Designing a nanobody against an Enterobacterales fimbrial protein

The site on this fimbrial protein from Enterobacterales poses a problem of mixed chemistry. Aromatic rings lie among charged and polar groups, on a surface built from strands, loops and a little helix. Covering the nonpolar parts is generally favorable, but any polar group buried along the way gives up its water and needs a new partner.

Target sequence: MSLTGCTTGQNGSSNVKAFFEPGANTDFNTNKLKNASSDGAQNVQIQLLNNDGTTAIQLGKDFVGQDVHSEAINSDDEATLRYMAQYYATGKAIVGDVTSSVNYTIAYE

The binder is a nanobody of 114 residues, with three variable loops, CDR1 to CDR3, on a supporting framework.

Starting sequence: DVQLQESGGGLVQAGGSLRLSCAASGSVDSLFSMGWWRQAPGKEREFVARILRSGRTELADSVKGRFTISIDSAENTLALQMNRLKPEDTAVYYCFASSLRFYWGQGTQVTVSS

Modelled complex:
């Protein structure tokens, strides 16, 4: 699974990344997203990963602690933010629908 | 930094109402959103409501139609109006503010007796 975003550069910034805000689905113990479908899959969460597919994004942490990787802004003042998502079992997983959401803002560096 | 101070908690009978307030001070112009989370004994902290800088609001399904969130930007005071309270609303309610850093208040106890 992957997530993508496009931004244009501002203020001469060279790099950009997402900062994920906590919300209804944020689990502060696991730093992952809860399944918003109450009748869906049980004992499963959604883990966000950086573009490398291995480095976890710590959704319950502040900006310094989230470990979100930056992307360079190209010469057309555009950047592609690409993140991955995977299922994570918190116990014996029970099959069903998995839905979730998280808000983010764009941080320029 | 941002400092948050809650008030308005207390004991109320089921069906009653309470209004929580959260005064924000410090670097408040940097905030993206403010909101309320709650934690009952032995449970995880859960989302209740938030309001974005744009004025958009979001409420948890369990409180929609009963709770209203608002902000007085002149006084930087967040409010949570809680109506038709139920015993399951009993929790410590925390004011929360988000920027590139997360800020939590110390919490205010809300107890709803049956």

Residues are numbered sequentially along each chain, without an antibody numbering scheme. Every structure and outcome here is a computed view of the interface, and none is a laboratory measurement. Each trial mutates the best design so far, called the reference. The first reference is the starting design, which has no reliable placement on the target.

Trial 1. Three mutations fall in the binder's CDR3: phenylalanine 96 to tryptophan, serine 98 to phenylalanine and arginine 101 to lysine. None of the old residues has contacts that can be assigned. Compared with the reference, the variant's predicted binding is worse. It too lacks a reliable placement, so contacts cannot explain the loss, and no single mutation can be blamed. All three are dropped.

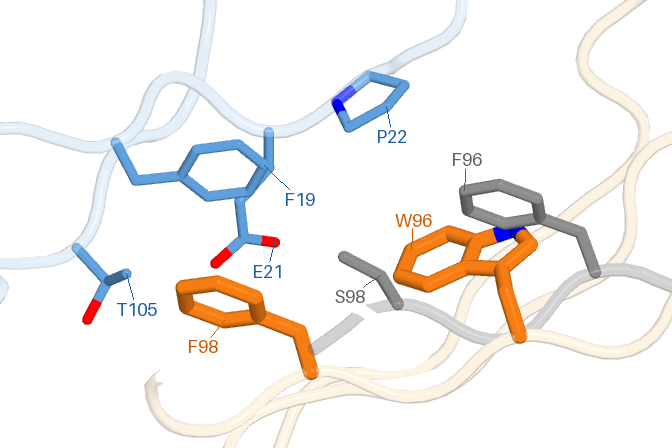
Serine 98 to phenylalanine and phenylalanine 96 to tryptophan near target Phe19, Glu21, Pro22 and Thr105, with old side chains in gray, new ones in orange and target residues in blue. Throughout, dashed lines are the polar contacts of just the one model drawn; the text counts only contacts that most of the models share.

Trial 2. The binder's glutamate 58 goes to aspartate in CDR2, while serine 98 goes to arginine and leucine 100 to phenylalanine in CDR3. Again, the old residues have no known partners. By the calculation, this combination should lower affinity. The binding position remains uncertain, leaving no structural explanation, and the starting design stays as the reference.

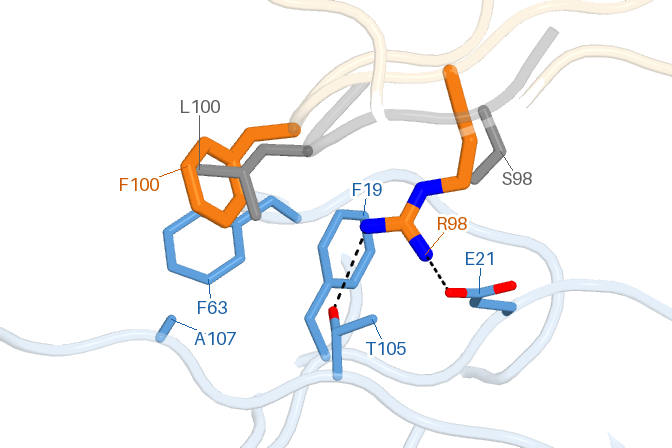
Leucine 100 to phenylalanine and serine 98 to arginine, with target Phe19, Glu21, Phe63, Thr105 and Ala107.

Trial 3. Serine 33 to histidine puts a polar ring in the binder's CDR1, replacing a small side chain with no assigned contacts. Taken on its own, the mutation appears roughly neutral for predicted binding, and it is not kept. Neither design docks convincingly, so the tie says little about what this position would tolerate in a formed interface.

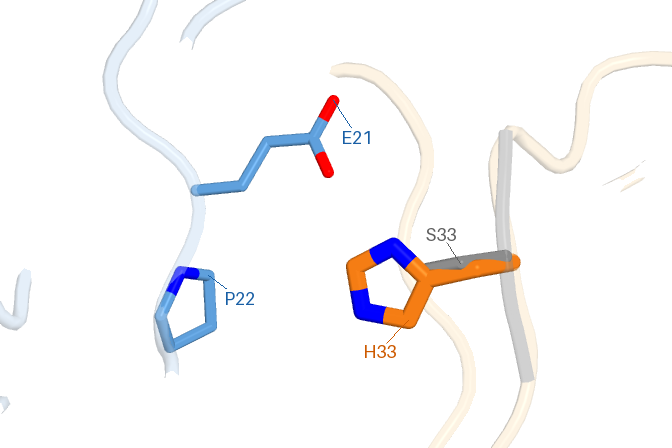
Serine 33 to histidine beside target Glu21 and Pro22.

Trial 4. The binder's phenylalanine 32 goes to histidine in CDR1, with arginine 101 to histidine and phenylalanine 102 to tryptophan in CDR3. The old residues have no dependable contacts. The modelled result is a gain in affinity, and all three mutations enter the reference. A defined interface now appears. Trp102 lies against target Phe19, Glu21, Pro22, Gly60, Lys61 and Asp62, and its backbone forms a hydrogen bond with Asp62. His32 grazes target Glu21, and His101 brushes target Phe19, Asp62 and Phe63. The broad indole ring plausibly anchors the binder between a strand and the nearby loops, although this trial cannot divide the credit.

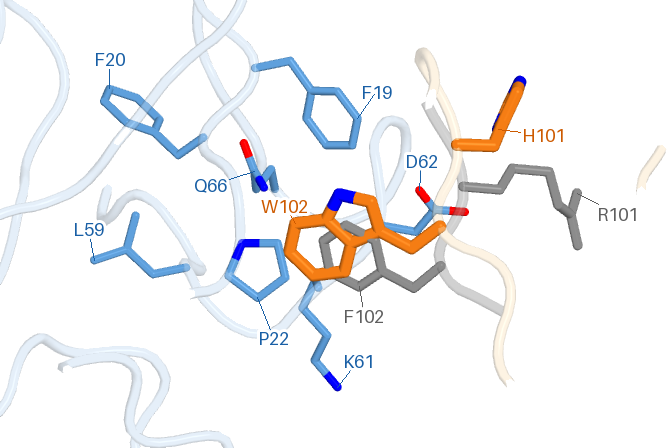
Phenylalanine 102 to tryptophan and arginine 101 to histidine, with target residues including Phe19, Phe20, Pro22, Lys61 and Asp62.

Trial 5. Tryptophan 102 to glutamine replaces the binder ring that spans target Phe19, Glu21, Pro22 and Gly60 to Asp62. The predicted interface is far worse than that of the reference. The binder loses its defined position altogether. Glutamine can still donate a hydrogen bond and has the same backbone, so the likely missing ingredient is the large, flat, nonpolar surface. Trp102 stays.

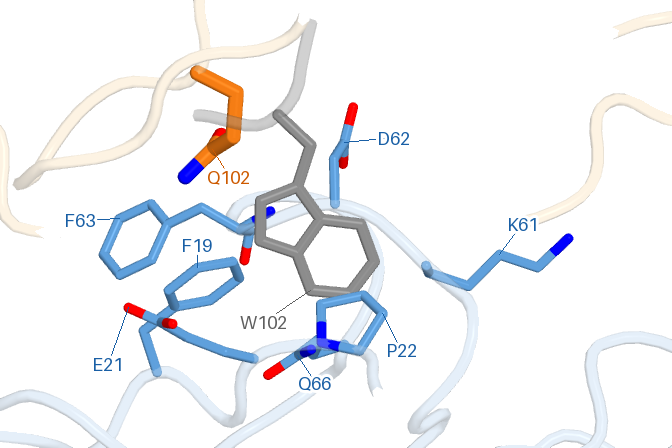
Tryptophan 102 to glutamine among target residues including Phe19, Glu21, Pro22, Lys61 and Asp62.

Trial 6. In CDR3, phenylalanine 96 goes to tyrosine, leucine 100 to phenylalanine and tryptophan 102 to tyrosine. In the reference, Phe96 rests against target Pro22, Leu100 meets target Ala107, and Trp102 covers its broad patch. With these mutations, the binder's predicted hold loosens. No trustworthy placement survives, and the set is discarded. Tyrosine may cover too little of the tryptophan's patch, but the added hydroxyl at 96 or the ring at 100 could also be responsible.

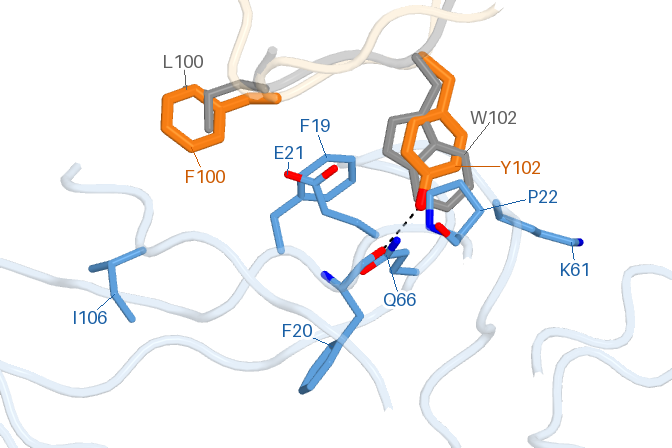
Tryptophan 102 to tyrosine and leucine 100 to phenylalanine, with target residues including Phe19, Phe20, Glu21, Pro22 and Lys61.

Trial 7. Histidine 32 to asparagine accompanies leucine 100 to valine and tryptophan 102 to tyrosine. These binder residues respectively skim target Glu21, touch target Ala107 and cover the patch around target Phe19 and Pro22. Set against the reference, the variant is predicted to bind far worse. Its position is again unresolved, and it is dropped. Every replacement of Trp102 has now lost the docking, which suggests a need for the indole, though tyrosine has only been tested alongside other mutations.

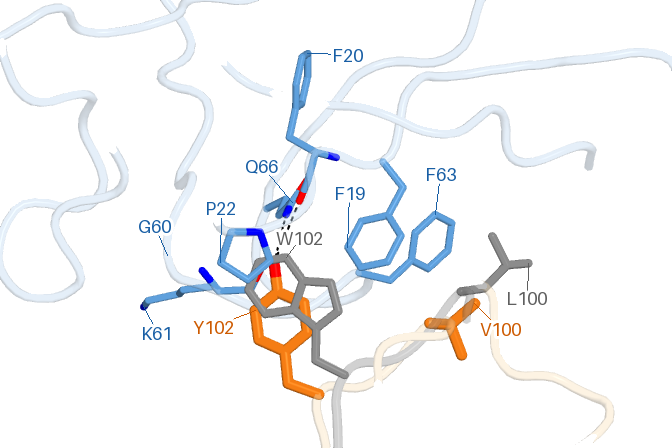
Tryptophan 102 to tyrosine and leucine 100 to valine, with target residues including Phe19, Pro22, Gly60, Lys61 and Phe63.

Trial 8. Leucine 52 to serine makes a CDR2 side chain smaller and more polar. The leucine has no persistent contact with the target. In the model, this mutation should raise affinity, and it joins the reference. Ser52 also stays clear of the target, but elsewhere binder Phe47 settles against target Gly23, and binder Glu58 forms a hydrogen bond with target Asn103. The effect is presumably indirect, perhaps a shift in how CDR2 and the neighboring framework sit.

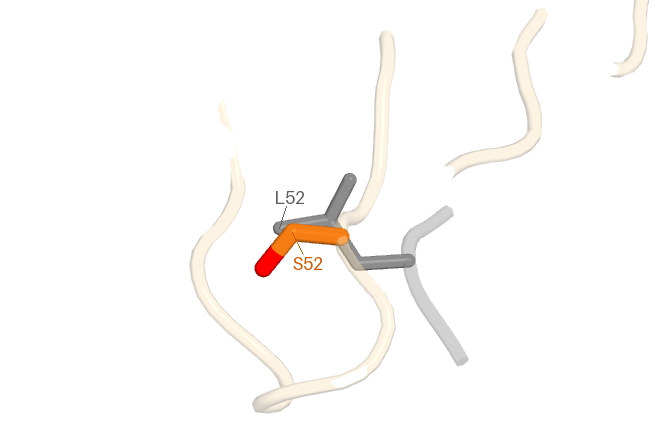
Leucine 52 to serine, with no target residue close enough to be drawn.

Trial 9. Serine 99 to glycine removes a CDR3 side chain from a residue that only brushes target Phe19. By itself, the mutation appears to favor binding in the prediction, and it is carried forward. Gly99 keeps the faint contact, while its binder neighbor Ser98 now rests against target Glu21. Glycine allows backbone angles that other residues resist, so it may let the loop bend closer to the target's strand.

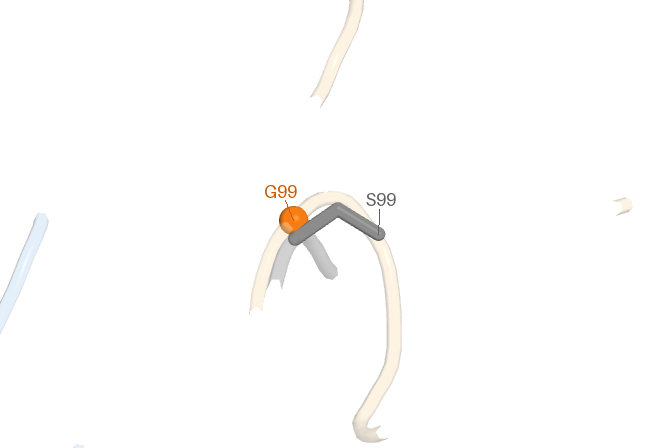
Serine 99 to glycine, with no target residue near enough to appear.

Trial 10. Serine 98 to threonine adds a methyl group to the binder residue lying against target Glu21. The computed reading is a loss in affinity, so the reference stands. Thr98 touches the same glutamate and finds no new partner, and the contacts therefore do not explain the result. One possibility is that branching next to the backbone suits this loop poorly.

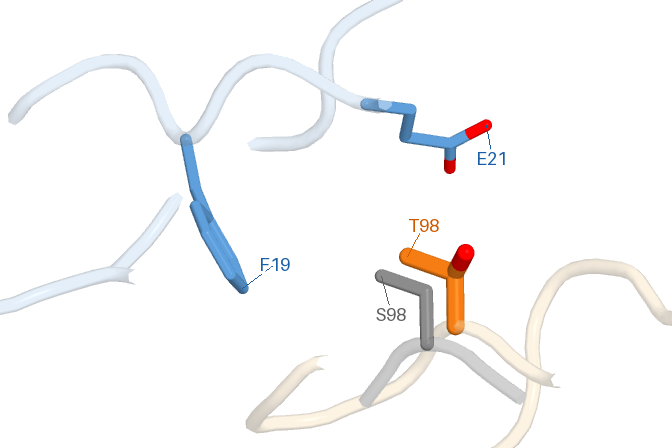
Serine 98 to threonine beside target Phe19 and Glu21.

Trial 11. Arginine 50 to serine shortens a CDR2 residue that forms a salt bridge with target Glu21. The interface is expected to be weaker than that of the reference. Ser50 makes no lasting contact with the target. Being short and uncharged, it probably leaves the glutamate's negative charge less well compensated at the interface. Arg50 is retained.

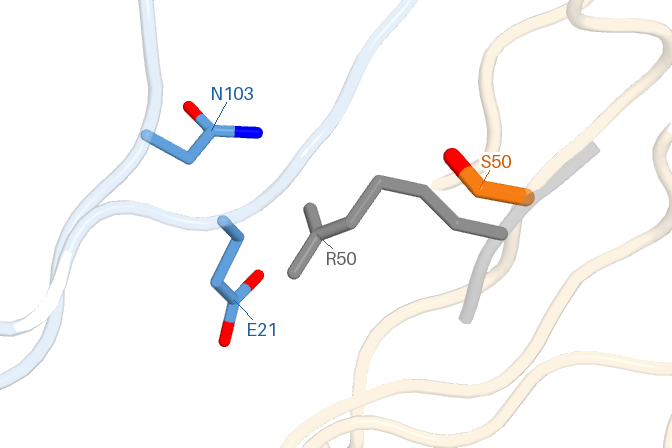
Arginine 50 to serine, with target Glu21 and Asn103.

Trial 12. Serine 33 to arginine places a long, positive side chain in CDR1, where the serine now forms a hydrogen bond with target Glu21. The binder's modelled grip loosens sharply. The variant cannot be placed reliably and is dropped. Opposite charges might seem a natural match, but serine already reaches the glutamate, so arginine may be too long and may crowd binder Arg50. The tie with histidine in trial 3 came when there was no defined interface to disturb.

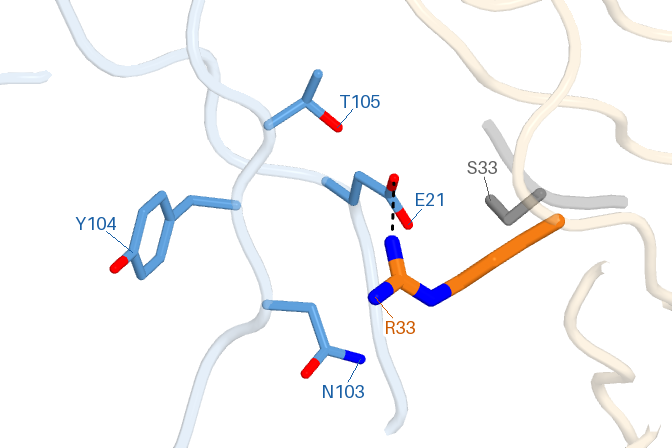
Serine 33 to arginine, with target Glu21, Asn103, Tyr104 and Thr105.

Trial 13. Leucine 31 goes to phenylalanine in CDR1, and serine 98 to phenylalanine in CDR3. Leu31 has no regular target partner, while Ser98 lies against target Glu21. The pair is predicted to bind better than the reference, and both mutations are kept. Phe31 remains away from the target, but Phe98 spreads across target Phe19, Phe20, Glu21 and Thr105. Binder Trp102 gives up target Glu21 and reaches target Phe28. The wider coverage by Phe98 is the likelier cause, though Phe31 may help indirectly. Phe98 was also part of the losing set in trial 1, a reminder that a mutation is judged together with its surroundings.

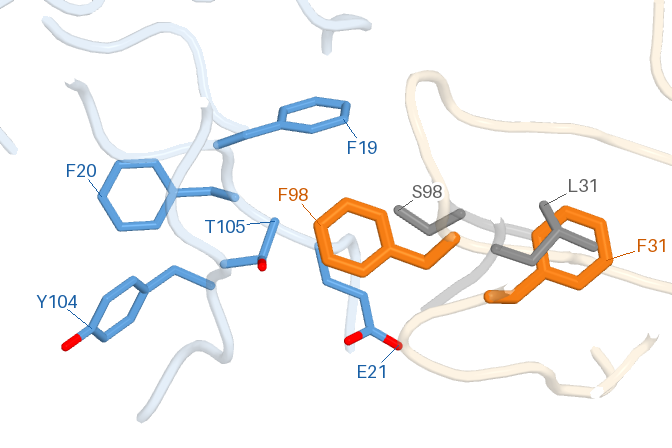
Serine 98 to phenylalanine and leucine 31 to phenylalanine, with target Phe19, Phe20, Glu21, Tyr104 and Thr105.

Trial 14. The binder's histidine 32 goes to serine and histidine 101 to phenylalanine. His32 now sits against target Thr105, and His101 lightly touches target Phe19, Asp62 and Phe63. According to the model, these mutations should reduce affinity, and neither is kept. Phe101 presses more firmly on target Asp62 and Phe63, and binder Phe98 gains target Pro22. However, Ser32 only grazes target Thr105, and binder Trp102 loses both its contact with target Phe19 and a hydrogen bond to the backbone of target Phe20. These losses may outweigh the gains, though the two mutations cannot be separated.

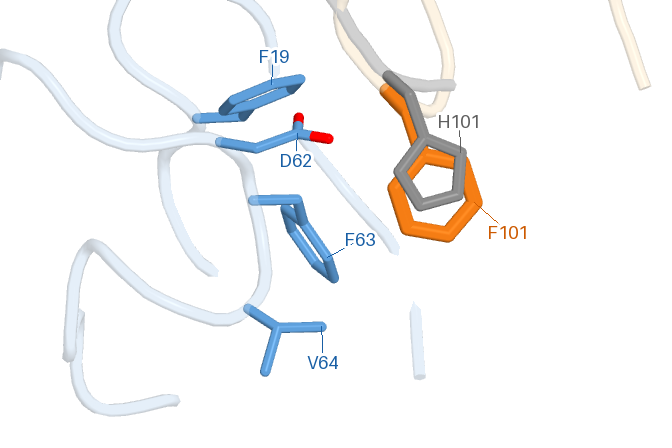
Histidine 101 to phenylalanine, with target Phe19, Asp62, Phe63 and Val64.

Trial 15. Phenylalanine 98 to histidine puts a smaller, polar ring where the binder covers target Phe19, Phe20, Glu21 and Thr105. Tested alone, it appears to disfavor binding in the calculation, so Phe98 stays. His98 keeps target Phe19 and Glu21 and forms a hydrogen bond with target Thr105, but no longer reaches target Phe20. Binder Trp102 regains target Glu21, while the salt bridge from binder Glu44 to target Lys34 disappears. A new hydrogen bond largely replaces one to water, so it may not repay the lost nonpolar coverage.

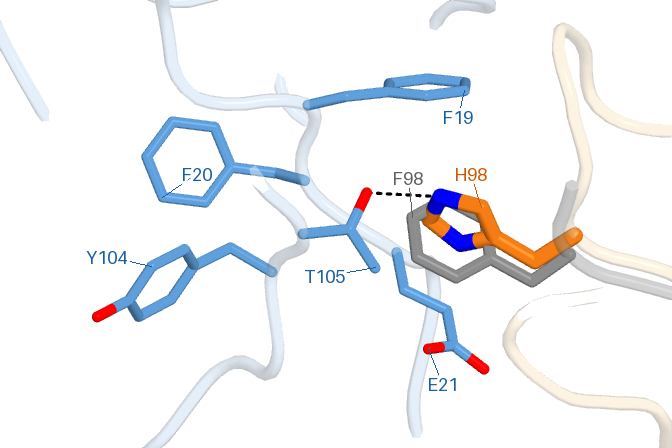
Phenylalanine 98 to histidine, with target Phe19, Phe20, Glu21, Tyr104 and Thr105.

Trial 16. In CDR3, phenylalanine 98 goes to tyrosine and glycine 99 to aspartate. Phe98 covers target Phe19 to Glu21 and Thr105, and Gly99 just reaches target Phe19. The forecast is a large loss in affinity. The binder no longer has a dependable position, and the pair is rejected. The tyrosine hydroxyl may find no room, or aspartate may restrict the loop while bringing negative charge toward an acidic surface. Either or both could be at work.

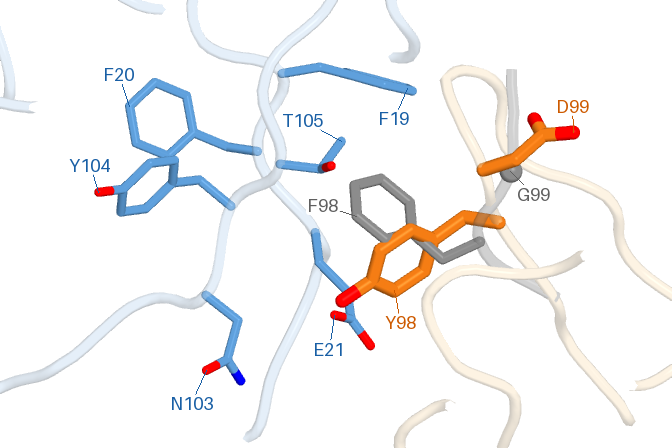
Phenylalanine 98 to tyrosine and glycine 99 to aspartate, laid onto the earlier design's pose, with target residues including Phe19, Phe20, Glu21 and Thr105.

The best design overall is the reference established in trial 13. It differs from the start by Phe31, His32, Ser52, Phe98, Gly99, His101 and Trp102. Its predicted binding is far better, and its interface is modelled with confidence.

Final sequence: DVQLQESGGGLVQAGGSLRLSCAASGSVDSFHSMGWWRQAPGKEREFVARISRSGRTELADSVKGRFTISIDSAENTLALQMNRLKPEDTAVYYCFAFGLHWYWGQGTQVTVSS

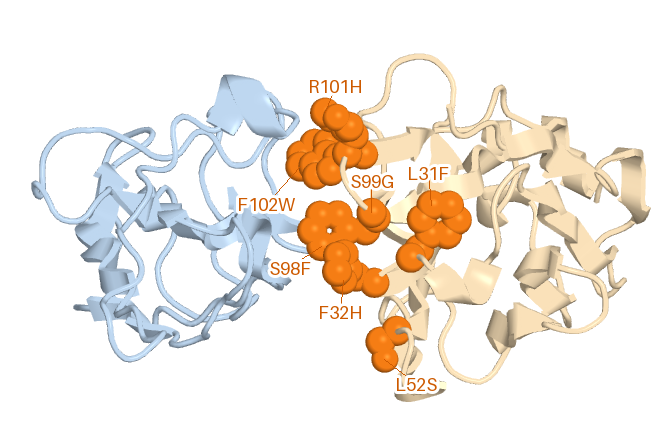
The whole final complex, with the target in pale blue, the binder in pale orange and the side chains that differ from the start as orange spheres.

The predictions favor a binder that covers the target's Phe19 to Pro22 stretch with aromatic rings. Tryptophan at binder position 102 bridges that stretch to target Phe28 and the Gly60 to Asp62 loop, with hydrogen bonds to target Phe20 and Asp62. Phenylalanine at 98 extends the cover to target Thr105, which binder His32 also touches. Binder Phe96, Trp37 and Phe47 together cover target Pro22 to Ala24, and binder Glu44 pairs with target Lys34, though none of these is tested alone.

Target Glu21 is best served by a long, positive arginine at binder position 50 and a small serine at 33. Glycine at 99 and serine at 52 are also favored, probably for the loop shapes they allow. The predictions argue against giving up the indole at 102, putting histidine or threonine at 98, removing the salt bridge at 50, or placing arginine at 33 simply because an acid lies nearby.